Nanobody substitutions against an actinomycete polyketide cyclase

A loop proline stood out at this site on a polyketide cyclase from Actinomycetes, with the starting nanobody's side chains gathered around its ring and backbone. The structures and binding effects described here, however reasonable they look, were computed and not measured.

Target sequence: MSTITGRRVVRASLDDAARLFLDWSQDARWRAQVRRMTVEPPGPARAGQRIVEELRFAGLDFVTPTRVEHAGPTDAEYRGGSAAVTVHGARRLQALPEGRVALVATLHIRLRGPLRPLTGLLAPSYRRLQEHDLDRLARILDSGTPDGDRAPLRERSAT

Starting nanobody: QWQLVESGGGLVQAGGSLRLSCTASGFTFPIPIYGWYRQTAGNEREWVAYILRNGNTFYADSVKGRFTISRDNAKNTVYLQMNSLKPEDTAVYYCATVVDGSDLSGRIREYWGQGTPVTVSS

In silico complex, binder last:
């Protein structure tokens, strides 16, 4: 099992951040390797929502069904897998002073069957992809606020 | 029928070389990944090497620098060039692949060859 955690601080309202970060149907807007996200019922995360992620990564195509196990206004947790992979993850938002929000994504992942040894081999590459994707999300969310003065985001990914 | 067939195993002296082949037949699409595995009696199957569709390769630490995996997509064949062989490389060698499921369940299909024995004598 590999654990991959990323954190970014943005200047956005909690609602604007949740509209992207807690709605898996929006993932293709900011995750570069997601080919398709299918959610049922459509819309923001809710308990019982079924998600199918189609991801191309490292020359492999993954189709991973998951289910939202918990969803609140500032967090959601999901679990699932296929014959190829087991996943359990969470996304959280934390309001910070001065109109900032922390975005936190955690993923626990294990490849299965003959792919099992790849879990550790590909984890660093997937971590780099997640960092790039979170940077894109942060840029989208920050573009919705004035950036006239410097507002440095001094925190880096914890991983 | 979709199948994988290994060949090229045999008896070789320590320090020698062998080239294993594994041909995938019946598949009508590009194989996304090939793996080589080996198994000694009484032990679990041990991963040896992968090669991905994009050509990226990975090796177990015990074989790095001595073994080379390659693929010929036109022939649906993966190779394992084994150099500087040691008695501890003695095993039955298997190739395997997985194929993406097209359904929403995310089913993969695993295919394993029947194995080719390699014996490295000292």
């Amino acid at each position: 099992m590999s654990t991959i955690t990323g954190r970014r601080v943005v200047r956005a309202s909690l609602d604007d951040a949740a509209r992207l970060f807690l709605d898996w149907s929006q993932d293709a807007r900011w995750r570069a390797q997601v080919r398709r996200m299918t959610v049922e019922p459509p819309g923001p995360a809710r308990a019982g929502q079924r998600i199918v992620e189609e991801l191309r990564f490292a020359g492999l195509d993954f189709v991973t069904p998951t289910r939202v196990e918990h969803a609140g206004p500032t967090d959601a947790e999901y679990r699932g897998g296929s014959a190829a992979v087991t996943v359990h993850g969470a996304r959280r938002l934390q309001a910070l002073p001065e109109g900032r929000v922390a975005l936190v994504a955690t993923l626990h992942i294990r490849l299965r069957g003959p792919l099992r040894p790849l879990t550790g081999l590909l984890a660093p590459s997937y971590r780099r992809l997640q960092e790039h994707d979170l940077d894109r999300l942060a840029r989208i969310l920050d573009s919705g606020t004035p950036d006239g003065d410097r507002a440095p985001l001094r925190e880096r990914s914890a991983t | 029928q979709w199948q994988l067939v290994e060949s090229g195993g045999g008896l070789v002296q320590a320090g020698g070389s062998l080239r294993l082949s594994c041909t995938a037949s019946g598949f009508t699409f590009p194989i996304p990944i090939y793996g080589w595995y080996r198994q000694t009696a009484g032990n679990e199957r041990e991963w040896v090497a992968y090669i991905l569709r994009n050509g990226n390769t990975f090796y177990a630490d015990s074989v790095k620098g001595r073994f080379t995996i390659s693929r010929d997509n036109a022939k649906n064949t993966v190779y394992l060039q084994m150099n500087s062989l040691k008695p501890e490389d003695t095993a039955v060698y298997y190739c395997a692949t997985v194929v993406d499921g097209s359904d929403l369940s995310g089913r993969i299909r695993e295919y394993w060859g029947q194995g080719t024995p390699v014996t490295v004598s000292s």

Numbering runs sequentially along each chain and follows no antibody scheme. The proline was target P114, and the site also took in a leucine-rich helix (L118, L121, L122), the stretch from R56 to P65, and a loop around A84. Each candidate was made from the best design so far, called the template, and compared with it.

Candidate 1. R53F replaced a CDR2 arginine lying near the similarly charged target R56, and I108P replaced a CDR3 residue resting against target A84. Predicted binding was weaker, and the starting design remained the template. No reliable pose emerged. Proline may have distorted CDR3, but its effect could not be separated from that of R53F.

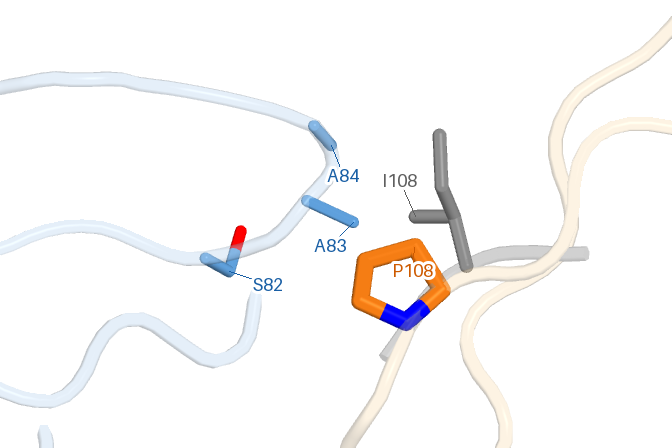
Binder substitution I108P, with the old side chain in gray, the new one in orange, and target S82, A83 and A84 in blue. Throughout, dashed lines are the polar contacts of just the one model drawn; the discussion ignores those that don't recur across predictions.

Candidate 2. L52S changed a CDR2 leucine that grazed target A58, while G106Y changed a CDR3 glycine in light contact with target V63, S82 and A83. Predicted affinity decreased sharply, and both were dropped. The complex could not be modelled with confidence. Lost hydrophobic surface at 52 or crowding at 106 could have been responsible.

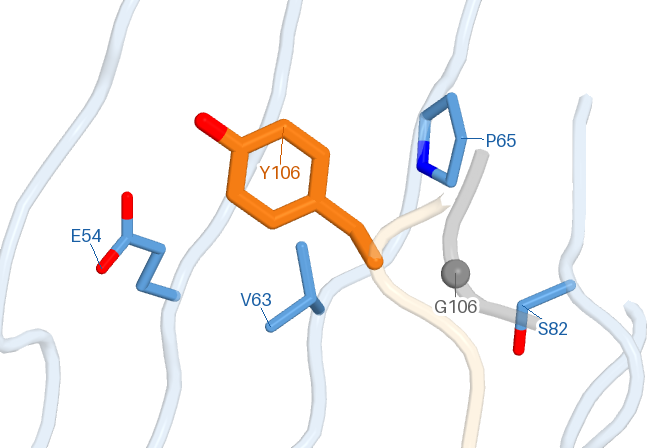
Binder G106Y beside target E54, V63, P65 and S82.

Candidate 3. R109D reversed the charge of a CDR3 residue that had no lasting contact with the target. The substitution was predicted to strengthen binding, and this candidate became the template. D109 made no stable contact either, while binder Y37 lost its hydrogen bond to target P114, and binder Y50 and V98 came away from target L121 and L115, respectively. The contacts did not explain the gain.

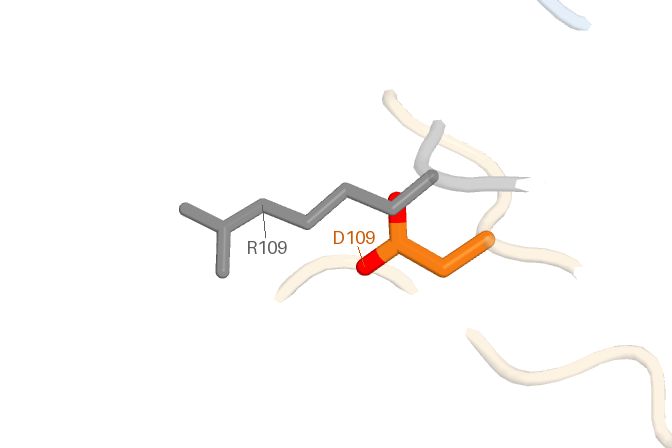
Binder R109D, with no target residue near enough to be drawn.

Candidate 4. Y50F removed the hydroxyl from a CDR2 tyrosine that hydrogen-bonded to the backbone of target P114 and lay against P117 and L118. Predicted binding was much weaker, so tyrosine stayed. F50 kept the ring contacts but could not form the bond, and new packing of binder V98 and I108 against target L115 did not compensate. The hydroxyl probably anchored the binder to this loop.

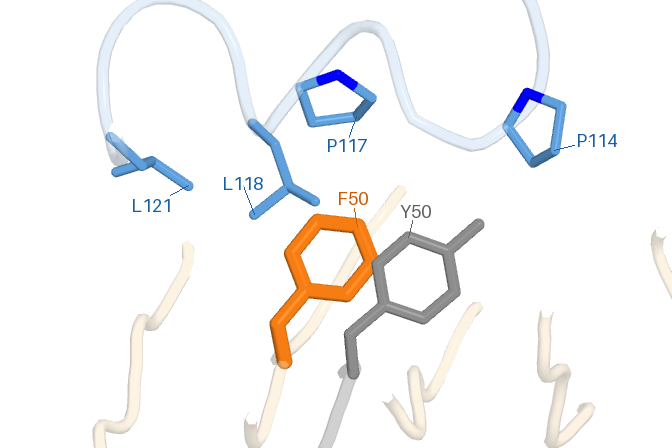
Binder Y50F among target P114, P117, L118 and L121.

Candidate 5. P32Q put glutamine in place of a CDR1 proline that sat against target L60. A large decrease in predicted affinity followed, and the template was unchanged. There was no dependable pose to inspect, but a flexible, polar side chain was plausibly a poor partner for leucine.

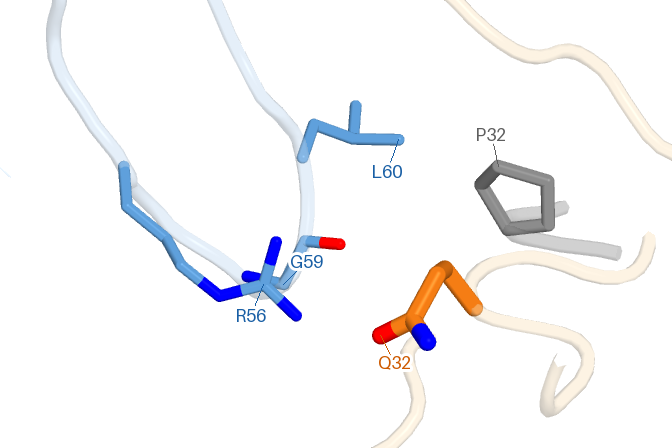
Binder P32Q near target R56, G59 and L60.

Candidate 6. I33W enlarged the neighbouring CDR1 residue, which also touched target L60 in the template. It was predicted to weaken binding greatly and was discarded. The binder's placement became uncertain, perhaps because the indole needed more room than this position offered.

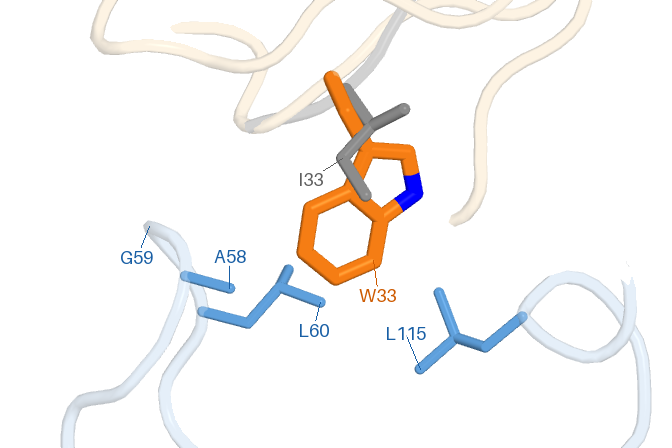
Binder I33W, overlaid on the earlier design's pose, with target A58, G59, L60 and L115.

Candidate 7. L52Y altered the leucine now packed against target A58, and S105V altered a CDR3 serine that brushed target V63. Predicted binding was far weaker, and neither was kept. No trustworthy pose was obtained. Burying a hydroxyl at 52 may have been costly, or valine may have disturbed the CDR3 loop.

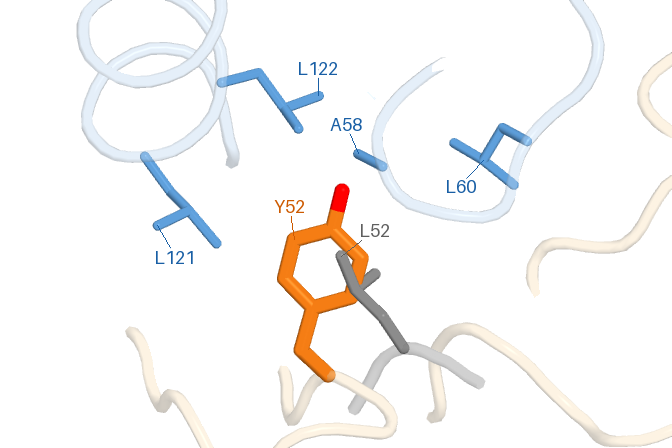
Binder L52Y with target A58, L60, L121 and L122.

Candidate 8. D100T replaced a CDR3 aspartate that hydrogen-bonded to the backbone of target D61 while sitting near its negative charge, and I108V shortened the residue touching target A84. Predicted affinity increased, and both entered the template. T100 kept the hydrogen bond, and V108 contacted target A83 as well as A84. Binder Y37 regained its bond to target P114, while binder V98 and L104 met target L115 and E54, respectively. Relief of charge repulsion was a likely contributor, although D100T was never tested alone.

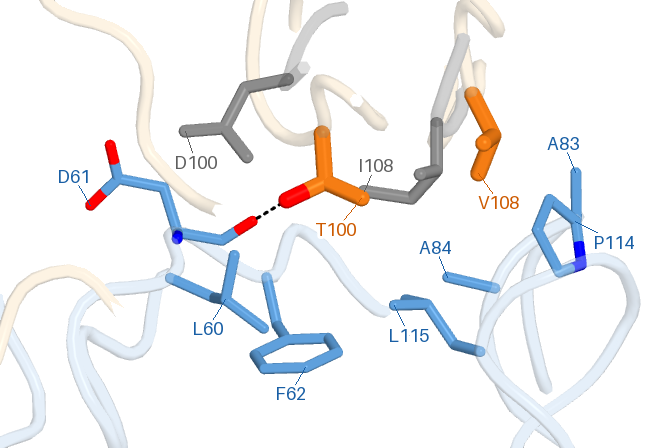
Binder I108V and D100T with target L60, D61, F62, A83, A84, P114 and L115.

Candidate 9. R53W exchanged the arginine near target R56, and G101R added a long side chain where CDR3 skimmed target D61 and V63. The pair was predicted to weaken binding substantially and was set aside. W53 lay against target A58 and G59, while R101 made only glancing contact. Binder S102 reached target D61, but binder L52 and L104 lost target A58 and E54. The added bulk may have unsettled both loops.

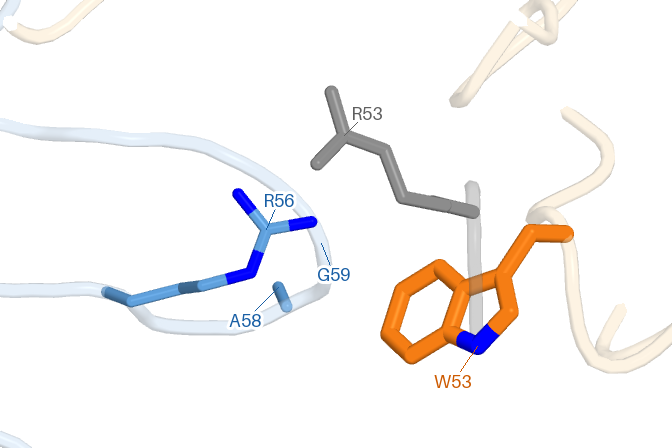
Binder R53W next to target R56, A58 and G59.

Candidate 10. F58R replaced the CDR2 ring covering target L118, L121 and L122, and G101S replaced the glycine near target D61 and V63. Predicted affinity decreased steeply, leaving the template as it was. R58 touched target G120 and L121, and S101 remained marginal. The binder shifted, picking up some other contacts, but its Y37 and Y50 lost their hydrogen bonds to target P114. A charged side chain probably suited the leucine patch poorly, though G101S may have contributed.

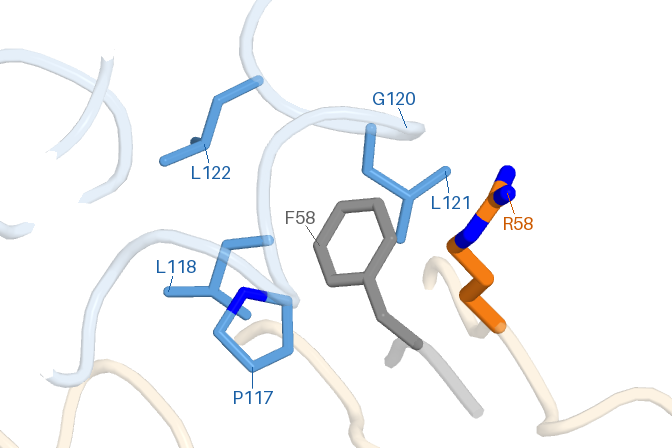
Binder F58R against target P117, L118, G120, L121 and L122.

Candidate 11. In CDR3, L104I reshaped a side chain resting on target E54 and V63, and G106L replaced a glycine whose backbone hydrogen-bonded to that of target A83. With both, predicted binding was weaker, and neither was carried forward. I104 had no persistent contact, L106 leaned on target P65, and binder I33 reached target L115. The new packing apparently did not repay the contacts given up.

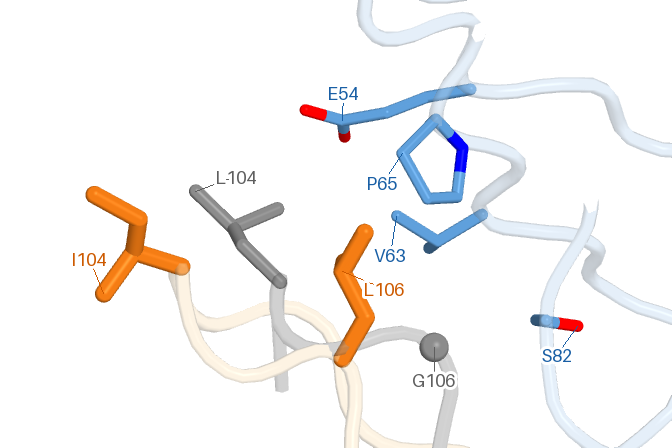
Binder G106L and L104I with target E54, V63, P65 and S82.

Candidate 12. P32V placed valine where proline met target L60. Predicted affinity was essentially unchanged, and the template kept proline. V32 preserved that contact, and binder V108 gained one with target P114. Set beside P32Q, this suggested that a compact nonpolar side chain mattered more than the proline ring itself.

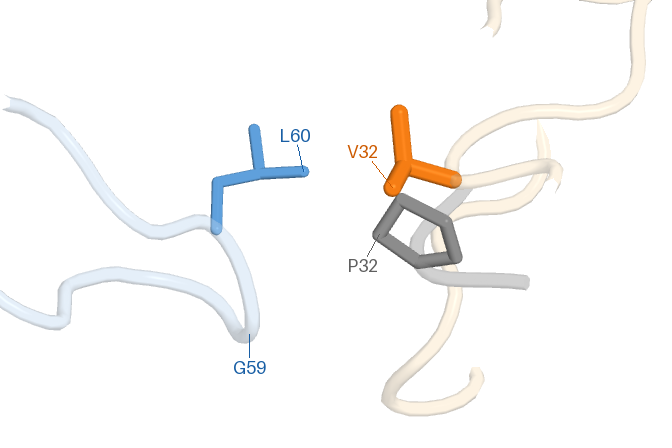
Binder P32V beside target G59 and L60.

Candidate 13. Y34M changed a CDR1 residue with no regular target contact, and V108I restored isoleucine against target A83 and A84. Predicted binding was stronger, making this the template. M34 stayed out of contact, while I108 extended to target P114. Binder R53 formed a salt bridge with target D61, and binder I33 and Y50 gained packing on target L115 and P114, although binder L52 and V98 lost target A58 and L115. Either the longer reach at 108 or an indirect effect of M34 could have helped.

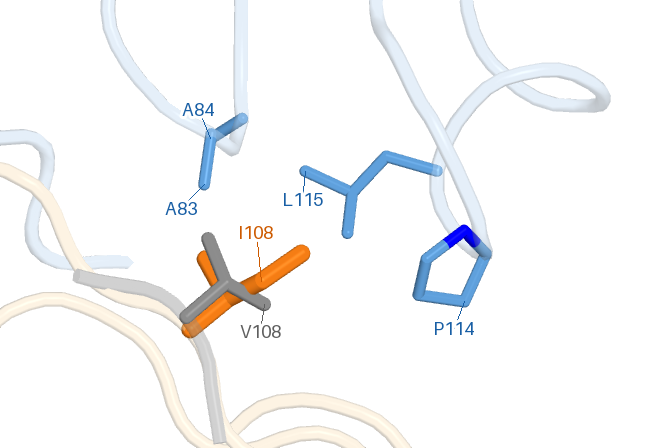
Binder V108I with target A83, A84, P114 and L115.

Candidate 14. P32M replaced the proline, by now only grazing target L60, and R53L replaced the arginine that paired with target D61 and hydrogen-bonded to the G59 backbone. Predicted affinity decreased, and the pair was rejected. M32 packed against target L60 and binder I108 traded target A83 for L115, but L53 found no stable partner. Binder N54 and T100 also lost hydrogen bonds to the target backbone. Disruption of this polar network was the likelier cause, though methionine could not be cleared.

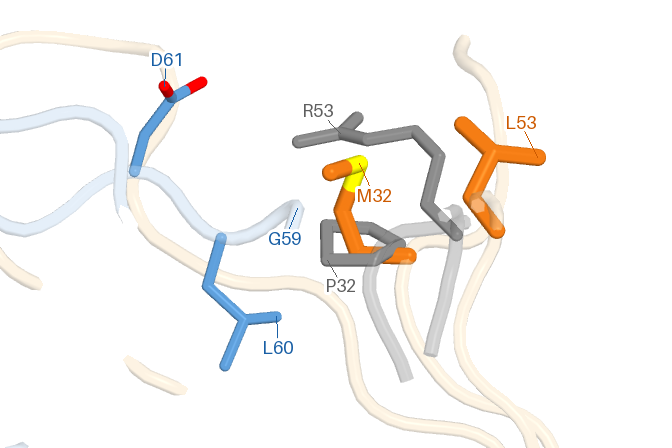
Binder R53L and P32M near target G59, L60 and D61.

Candidate 15. L52F enlarged the leucine now touching target L60, and I108W enlarged the isoleucine on target A83, A84 and P114. Together they were predicted to strengthen binding, and both were kept. F52 spanned target A58, L60, L118 and L122, while W108 lay against target L60, F62, A84 and L115. The backbone of binder G106 gained a hydrogen bond to target S82, whereas binder T100 lost its bond and I33 and Y50 lost some packing. The rings probably filled hydrophobic space between separate parts of the site, though their individual shares were unknown.

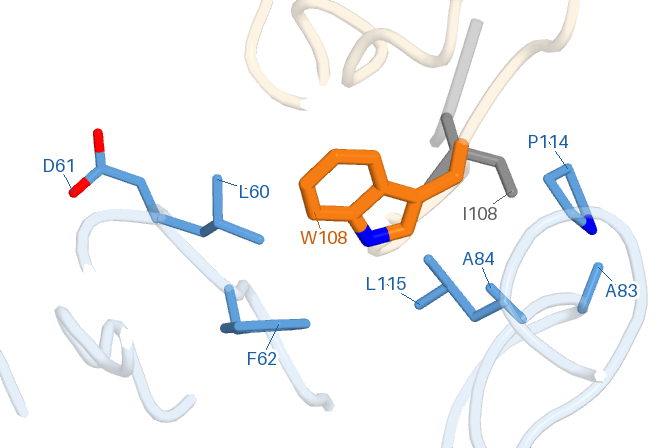
Binder I108W among target L60, D61, F62, A83, A84, P114 and L115.

Candidate 15 was the best overall, with far stronger predicted binding than the start. It carried Y34M, L52F, D100T, I108W and R109D.

Final nanobody: QWQLVESGGGLVQAGGSLRLSCTASGFTFPIPIMGWYRQTAGNEREWVAYIFRNGNTFYADSVKGRFTISRDNAKNTVYLQMNSLKPEDTAVYYCATVVTGSDLSGRWDEYWGQGTPVTVSS

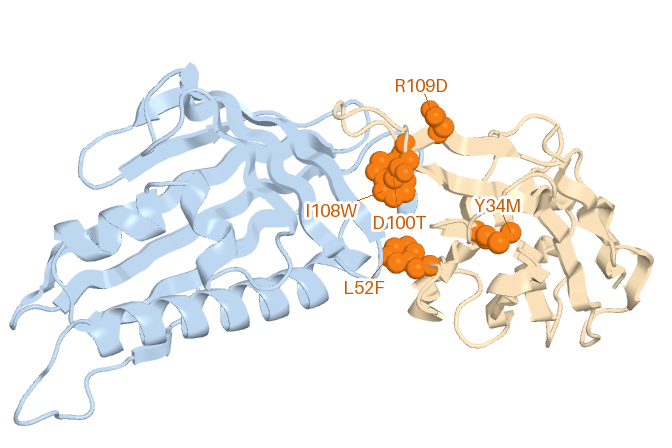
The whole final complex, with the target in pale blue, the binder in pale orange, and side chains that differ from the start as orange spheres.

The predictions favored broad hydrophobic coverage held in place by hydrogen bonds to the target backbone. The clearest requirement was tyrosine at binder position 50, with its hydroxyl bonded to target P114, which binder V98 and E110 also touched. Binder W47 and F58 covered the target helix, and aromatic rings at 52 and 108 converged on target L60. Near target D61, the preferred designs had arginine at 53, asparagine at 54 and neutral threonine at 100. CDR1 did best with proline or valine at 32 and isoleucine at 33.

Single substitutions argued against removing the Y50 hydroxyl, placing polar glutamine at 32, or putting bulky tryptophan at 33. Paired substitutions argued, less firmly, against hydroxyl-bearing residues at 52, hydrophobic residues at 53, a positive charge at 58, proline at 108, and replacing the CDR3 glycines at 101 and 106.